Researcher: The target is citrate lyase holo-[acyl-carrier protein] synthase from Anaerococcus, possibly just one domain of it.

Target sequence: MGKYFKGKTYVDLKEVLENRDRRRKRIRKKLLIHPEKTVISYKLNIPGPEKINSGLVAIFDRGLKEITDKIKELAWDFEISEIWEAKTGKEAIILVDGDGFDVKRAMVDIEEGSSLARLFDIDVSRKGYDISRKDLGLSERKCLICDKPVTSCARSRRHSVEEMQACIEKILEDYLS

Starting 66-residue minibinder: MDELIKEVKEAIKMLTEENMDEHARILARDEERYLAGEISDEELEKALHEAQYYYIYLLEFEDADR

Folding the sequences together gives this model.
């Protein structure tokens, strides 16, 4: 089997949906307390039941550094408000003193900057509004394996979970080498 | 009611609501084969889990893009 995807940690649909609900509540709470802030919710989008392992943690930490480096480069103040690690994955919430659309554009630049970054899921919210790629006139996220929209590949079952995990293993080998 | 069949029917509903018609069709076919005695509990459960993981994967991307 793969070096990192060994099936040691397993989540089911209920656990993922409950975590998704908790994530949304965390974001809403931050926006309520800090209505003037832009909120970044960062996680990885990983196919299959294994959402956490040492390789995925390394990828997450690299993406968090890329996010914070970009924020500093653009001279925005920020605070990493929460970081947590669970069997559903590692996630962070970051509060940023920047315009929501400017922040979203910067985060999309990160997501499009490398094959590794196709695993990043960097969501940007303002009070009462989630800012999307569509709001900026940008194309959908690309599939991990090919350049087609990821949603199209997932709906059509174009790639198996095993193929996608193997692709992630290759990305990890290149990154950690 | 069989808990596995209940889960399969709920998954088919969720897949249909998300326009994952190919996944819903495949799972519905596997449910029919199960009820006809053509595949095992384990085979149906595997089919269910595969559909659920694609559903989760798609959902995570659509959340980010909405």
């Amino acid at each position: 089997m793969g070096k990192y995807f060994k099936g040691k940690t397993y989540v089911d649909l209920k656990e993922v949906l409950e975590n998704r609900d908790r994530r949304r509540k965390r974001i809403r709470k931050k926006l309520l307390i800090h209505p003037e802030k832009t909120v970044i919710s960062y996680k990885l989008n990983i196919p299959g039941p294994e959402k956490i392992n040492s390789g995925l943690v390394a990828i997450f930490d690299r993406g968090l550094k890329e996010i914070t480096d970009k924020i500093k480069e653009l001279a925005w103040d920020f605070e990493i408000s929460e970081i947590w690690e669970a069997k559903t994955g590692k996630e962070a919430i970051i509060l940023v003193d920047g315009d929501g659309f400017d922040v979203k554009r910067a985060m999309v630049d990160i997501e499009e900057g490398s094959s590794l970054a196709r695993l990043f899921d960097i969501d940007v919210s303002r009070k009462g509004y989630d800012i999307s790629r569509k709001d900026l006139g940008l194309s959908e996220r690309k599939c991990l394996i090919c350049d087609k929209p990821v949603t199209s590949c997932a709906r059509s079952r174009r790639h198996s979970v095993e193929e996608m995990q193997a692709c992630i293993e290759k990305i990890l080998e290149d990154y950690l080498s | 009611m069989d808990e596995l069949i209940k889960e399969v029917k709920e998954a088919i509903k969720m897949l249909t609501e998300e326009n994952m018609d190919e996944h819903a069709r495949i799972l519905a076919r596997d449910e029919e084969r199960y009820l006809a005695g053509e595949i095992s509990d384990e085979e149906l459960e595997k089919a269910l889990h595969e559909a659920q993981y694609y559903y989760i994967y798609l959902l995570e991307f659509e959340d980010a893009d909405r």

What is the site like?

Modeller: It is rich in arginines, including the target's R20, R141, R155 and R157, with nonpolar patches around L13, P47, V150 and M164. The binder lays its third helix across it, with earlier residues alongside R155 and R157. All structures and outcomes here are computed predictions and may not match real binding.

Researcher: In the binder's third helix, Y57 rests against the target's I46, P47, V150 and M164. Would Y57→H change binding?

Modeller: Yes, it is predicted to weaken. Histidine keeps P47 and M164 but loses I46 and V150, probably being too small and polar for this patch.

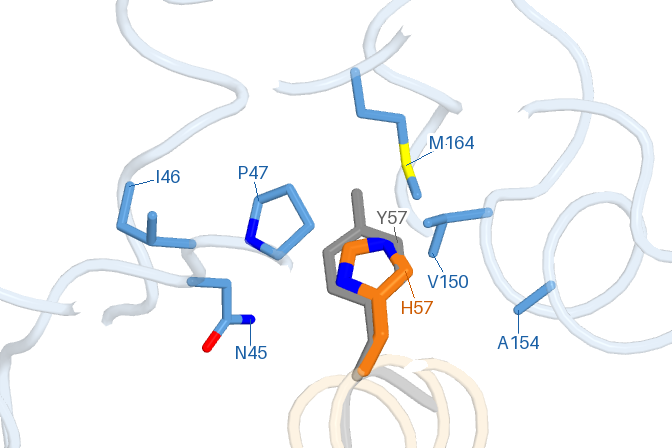
Y57→H near the target's P47, V150 and M164, with the old side chain gray, the new one orange and target residues blue. These views use one predicted model apiece and draw its polar contacts as dashes; only those that persist from model to model count as bonds in the text.

Researcher: On that helix, Y54 touches the target's R157 and hydrogen-bonds to its H159 backbone, while L58 meets its T151 and R155. Does Y54→F + L58→W reduce binding?

Modeller: Yes, in the model. Phenylalanine gains nonpolar contacts but lacks the hydroxyl for that hydrogen bond, and tryptophan finds no new partner. Either swap could be responsible.

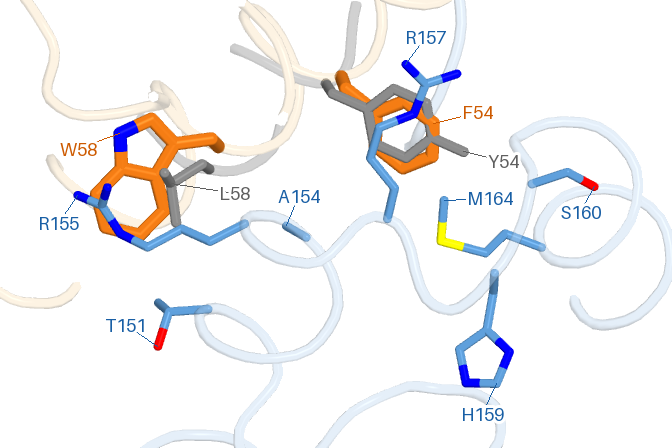
Y54→F + L58→W with the target's T151, R155, R157 and H159.

Researcher: H23, in the binder's second helix, hydrogen-bonds to the target's backbone at A154 and R155 and touches R157. Is H23→R better, worse or equivalent?

Modeller: Worse, by prediction. Arginine still bonds to backbone but brings positive charge near R157, which loses its salt bridge to the binder's E50. Repulsion is a likely cause.

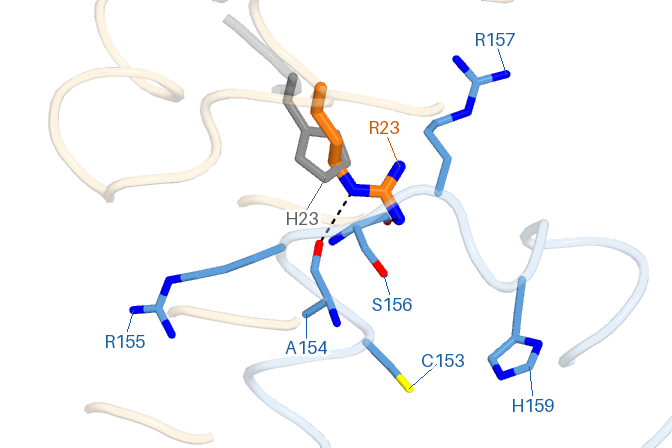
H23→R beside the target's A154, R155, S156 and R157.

Researcher: Late in the third helix, E62 forms a salt bridge with the target's R155, and D65 grazes its S132, R133 and R141. Is E62→Q + D65→N a good idea?

Modeller: Good idea: predicted affinity rises, making this mutant the current lead. Q62 gives up the bridge, but N65 settles against the target's E140 and R141 and bonds to the R141 backbone. A neutral amide may suit E140 better than an acid, though neither swap is isolated.

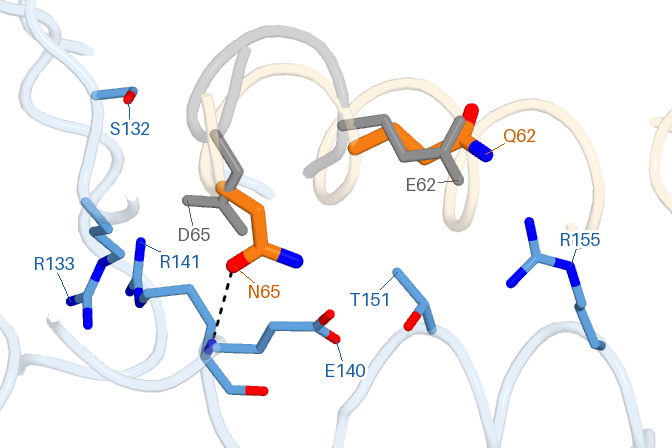
E62→Q + D65→N with the target's E140, R141 and R155.

Researcher: The binder's I26, in the second helix, touches the target's R157. Its terminal R66 pairs with the target's D130 and bonds backbone to backbone with R133. Would I26→L + R66→Y bind differently?

Modeller: Yes, more weakly, the model suggests. Leucine keeps R157, but tyrosine only brushes D130. Losing the tail's attachments may matter, though the swaps come together.

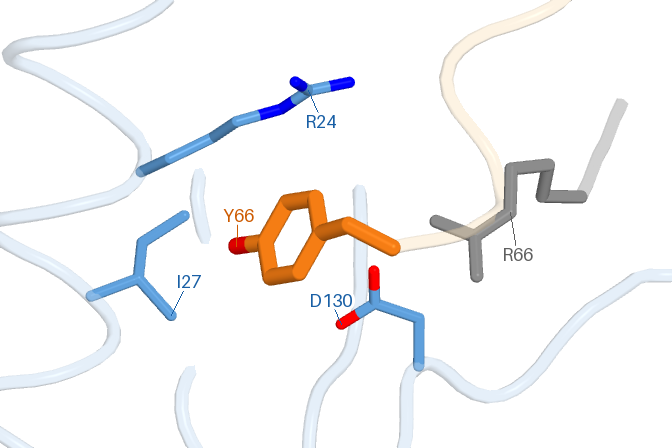
R66→Y near the target's R24, I27 and D130, with the old binder overlaid on the new pose.

Researcher: Back to the binder's Y57, in its nonpolar patch. Does Y57→W reduce binding?

Modeller: Yes, that is the prediction. Tryptophan trades the target's I46 for A154, and the binder's E60 loses a backbone hydrogen bond to N45. The larger ring may displace its neighbours.

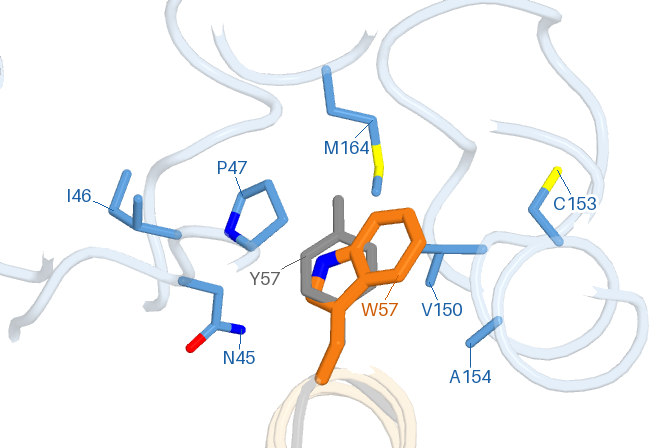
Y57→W among the target's I46, P47, V150, A154 and M164.

Researcher: In the third helix, E60 pairs with the target's K43 and bonds to N45, while D63 pairs with its R20 and R24. How does E60→Q + D63→Y compare?

Modeller: A worse binder, as modelled. Q60 merely touches N45, and Y63 lies against the target's D123. The salt bridges vanish, suggesting that negative charge matters at one or both positions.

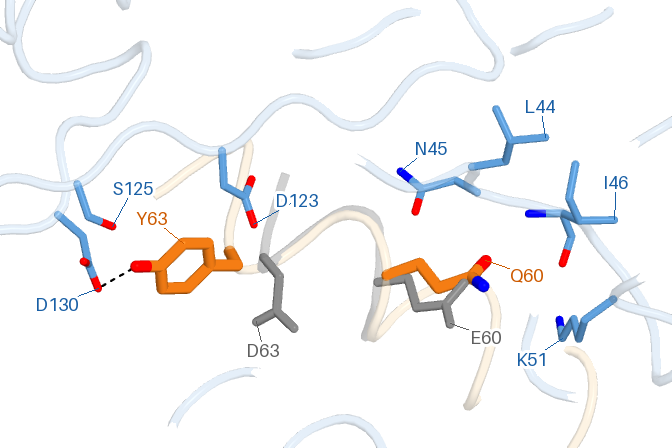
E60→Q + D63→Y with the target's N45 and D123.

Researcher: E18, in the binder's first helix, holds the target's R155 by a salt bridge and a backbone hydrogen bond. The binder's Q62 skims T151 and R155. Good or bad idea: E18→D + Q62→I?

Modeller: Bad idea; predicted binding drops sharply. D18 keeps the hydrogen bond but not the bridge, perhaps being too short, and I62 has no lasting contact. The binder also loses the target's Y10, so the damage is hard to assign.

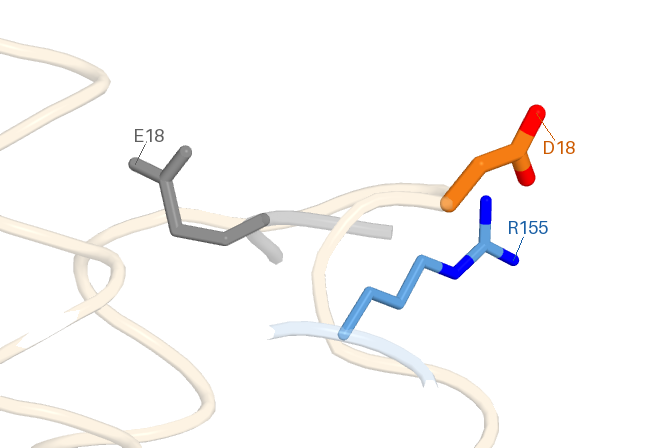
E18→D beside the target's R155, with the old binder overlaid on the new pose.

Researcher: The third helix's L59 leans on the target's R20. Would L59→M make a difference?

Modeller: Essentially none is predicted, so the current lead stays. Methionine keeps R20 and adds the target's L17. One flexible nonpolar chain seems to stand in for the other.

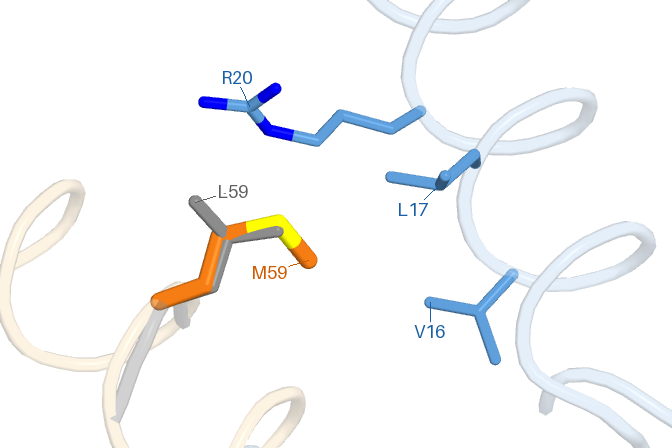
L59→M near the target's V16, L17 and R20.

Researcher: With the binder's Y57 in its patch and L59 against R20, does Y57→E + L59→E reduce binding?

Modeller: Yes, heavily, in the prediction. E57 pairs with the target's K51 and E59 with its R20, but contacts with I46, V150, M164 and Y10 disappear. The new salt bridges apparently cannot repay the lost packing.

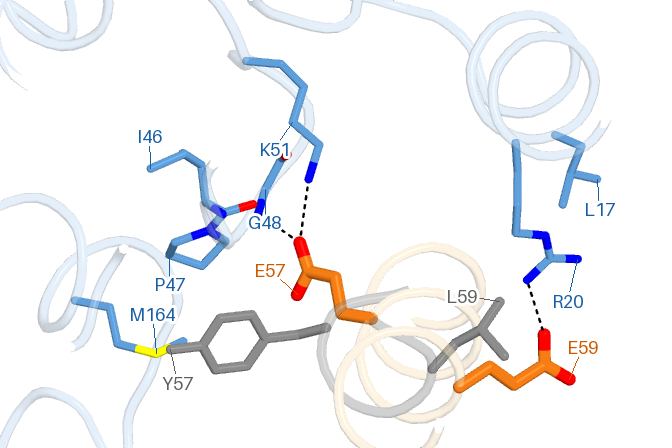
Y57→E + L59→E with the target's R20, P47, K51 and M164.

Researcher: The binder's Y54 now touches the target's R157 and V161 and bonds to the backbone of H159 and V161. Is Y54→Q better, worse or equivalent?

Modeller: Better, by prediction, and it becomes the current lead. Glutamine keeps the H159 bond and V161 contact, while the binder's E50 leaves R157 for S160 and the V161 backbone. A slimmer hydrogen-bonding chain may let this loop sit closer.

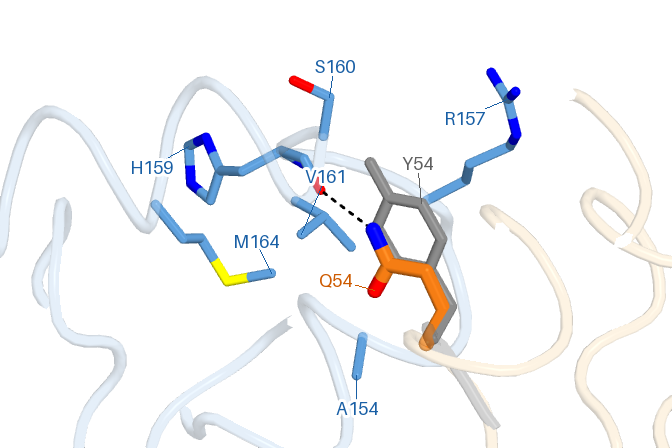
Y54→Q beside the target's R157, H159, S160 and V161.

Researcher: M20, in the loop after the binder's first helix, lies against the target's R155. Is M20→G a good idea?

Modeller: Bad idea; modelled binding falls. Glycine makes no stable contact, and the binder's E18 lets go of R155 too. Methionine may hold that arginine in place, or glycine may loosen the loop.

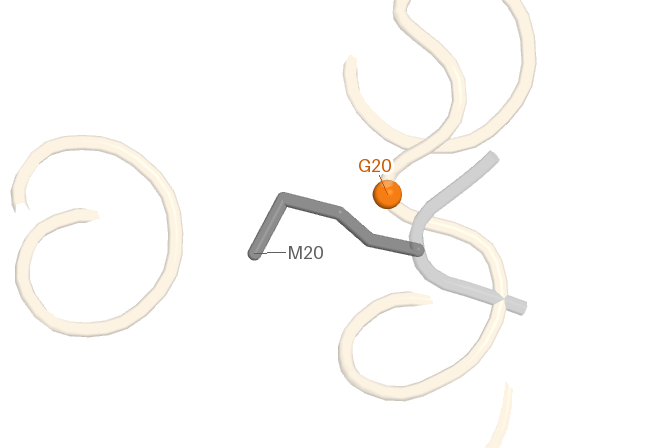
M20→G, with the old binder overlaid on the new pose and no target residue close enough to draw.

Researcher: The binder's Y57 still covers I46, P47, V150 and M164. Would Y57→E alone change binding?

Modeller: Yes, it is expected to weaken. Glutamate pairs with the target's K51 but retains only P47 from the patch. Together with histidine and tryptophan, this suggests that tyrosine's size and nonpolar ring both matter.

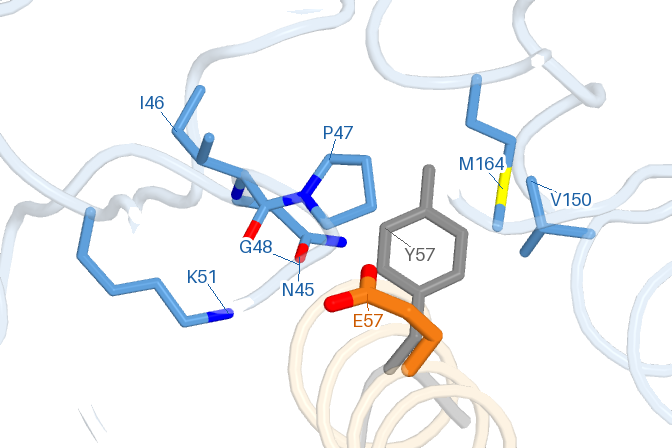
Y57→E near the target's P47, K51, V150 and M164.

Researcher: The binder's E18 pairs with R155, and its Q54 meets H159 and V161. Does E18→K + Q54→T reduce binding?

Modeller: Yes, in the model. Lysine keeps the backbone bond but cannot pair with arginine. Threonine touches the target's A154 instead, probably too short to reach H159. Either loss could explain it.

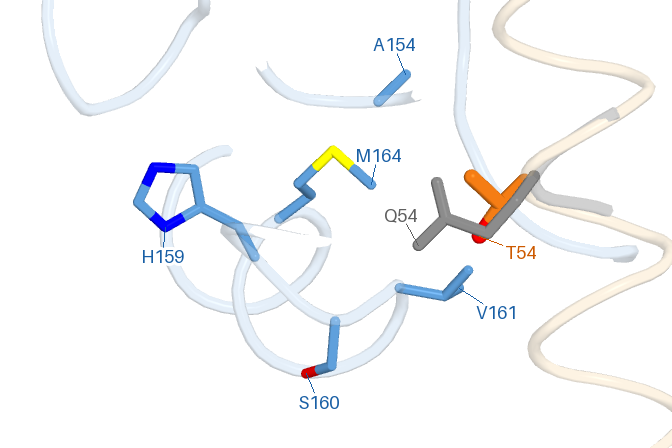
Q54→T with the target's A154, H159 and V161.

Researcher: The binder's I26 touches R157, and its Q62 just grazes R155. How would you rate I26→L + Q62→R?

Modeller: Worse, as computed. Leucine again keeps its contact, while R62 puts positive charge beside R155, whose bridge to the binder's E18 breaks. Repulsion is plausible, but I26→L is not cleared.

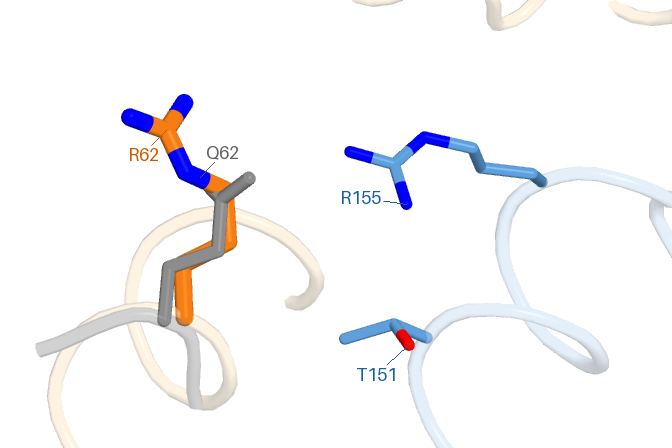
Q62→R near the target's T151 and R155.

Researcher: In the second helix, E22 and H23 both touch the target's R157, and H23 bonds to its A154 backbone. Good or bad idea: E22→Q + H23→Q?

Modeller: Bad idea; predicted affinity declines. Q23 preserves histidine's contacts, Q22 moves to the target's S156, and the binder's E18 loses its bridge to R155. Removing an acid near these arginines may hurt, but the contacts don't settle it.

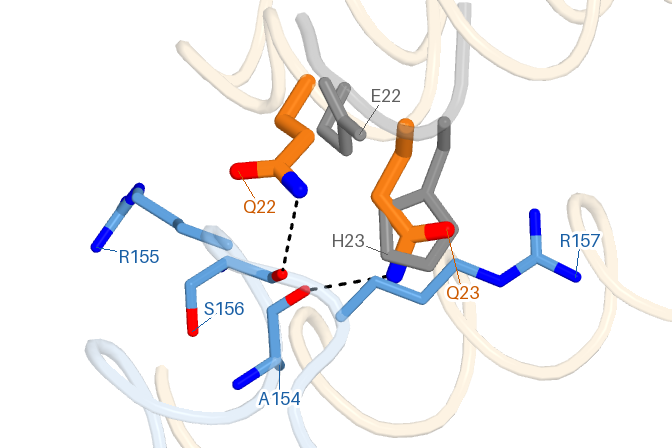
E22→Q + H23→Q beside the target's A154, S156 and R157.

Researcher: F61, in the third helix, sits against the target's N45, R141 and V150. Would F61→E bind differently?

Modeller: Yes, more strongly, the model predicts, so it becomes the current lead. Glutamate keeps V150, hydrogen-bonds to N45 and forms salt bridges with the target's R118 and R141. It probably satisfies charges that the ring could not.

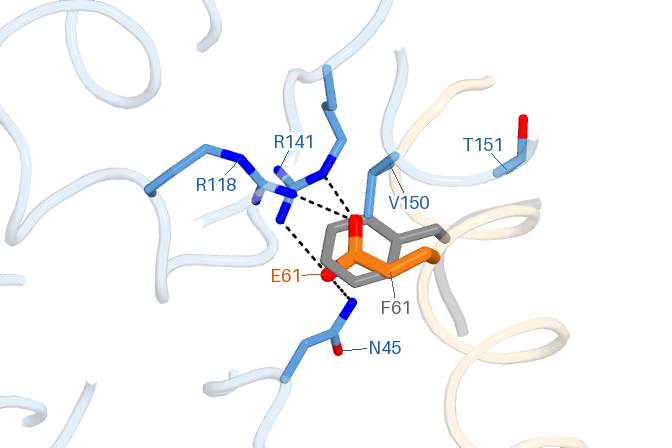
F61→E among the target's N45, R118, R141 and V150.

Researcher: The third helix's Y53 hydrogen-bonds to the target's Y10 and V11 backbone and rests on G48 and P49. Does Y53→V reduce binding?

Modeller: Yes, by prediction. Valine keeps G48 and P49 but loses the hydrogen bonds, and the binder's E50 slips off S160 and V161. Tyrosine's reach and hydroxyl probably secure this edge.

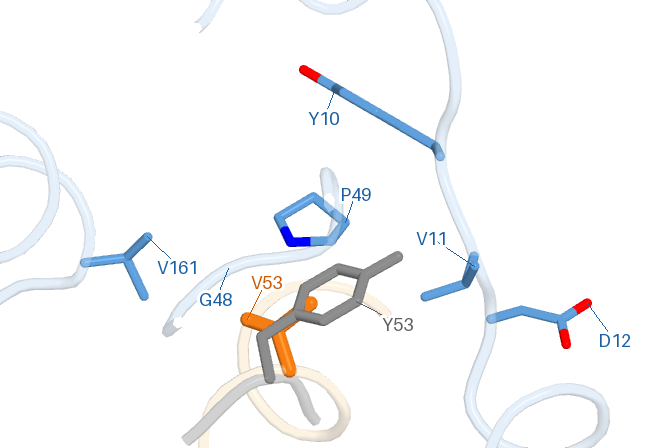
Y53→V near the target's Y10, V11, G48 and P49.

Researcher: Which design is best overall?

Modeller: The one carrying Y54→Q + F61→E + E62→Q + D65→N. It is predicted to bind far better than the start, with a confidently modelled interface.

Final sequence: MDELIKEVKEAIKMLTEENMDEHARILARDEERYLAGEISDEELEKALHEAQYQYIYLLEEQDANR

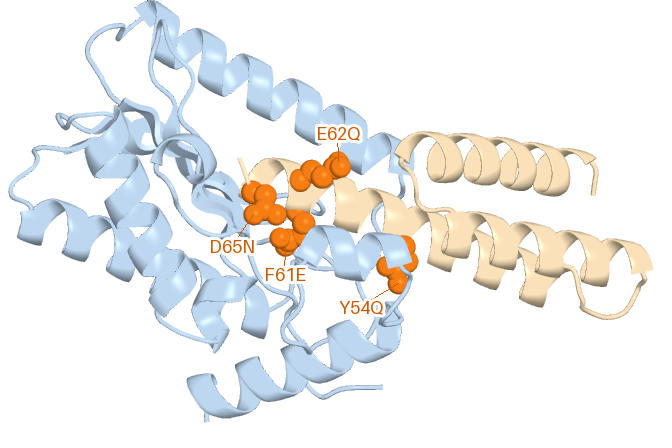
The final complex, with the target pale blue, the binder pale orange and side chains that differ from the start as orange spheres.

Researcher: So what does this target want from a binder?

Modeller: The predictions favor a third helix that matches each patch separately. Binder position 57 needs tyrosine against the target's P47, V150 and M164, and position 53 favors tyrosine reaching Y10 and V11. Nonpolar contacts from 55, 56, 58 and 59 surround them, with leucine or methionine acceptable at 59. Position 54 favors glutamine, slim yet long enough to bond to the H159 backbone.

Acids suit the basic patches. The clearest case is E61, facing R118 and R141, while support for E18, E60 and D63 comes only from paired swaps. The binder's M20 and H23 are worth keeping beside R155 and R157, and the amides at 62 and 65 are favored as a pair.

The predictions argue against positive charge near R155 or R157, glycine at 20, valine at 53, and giving up the packing at 57 for a salt bridge.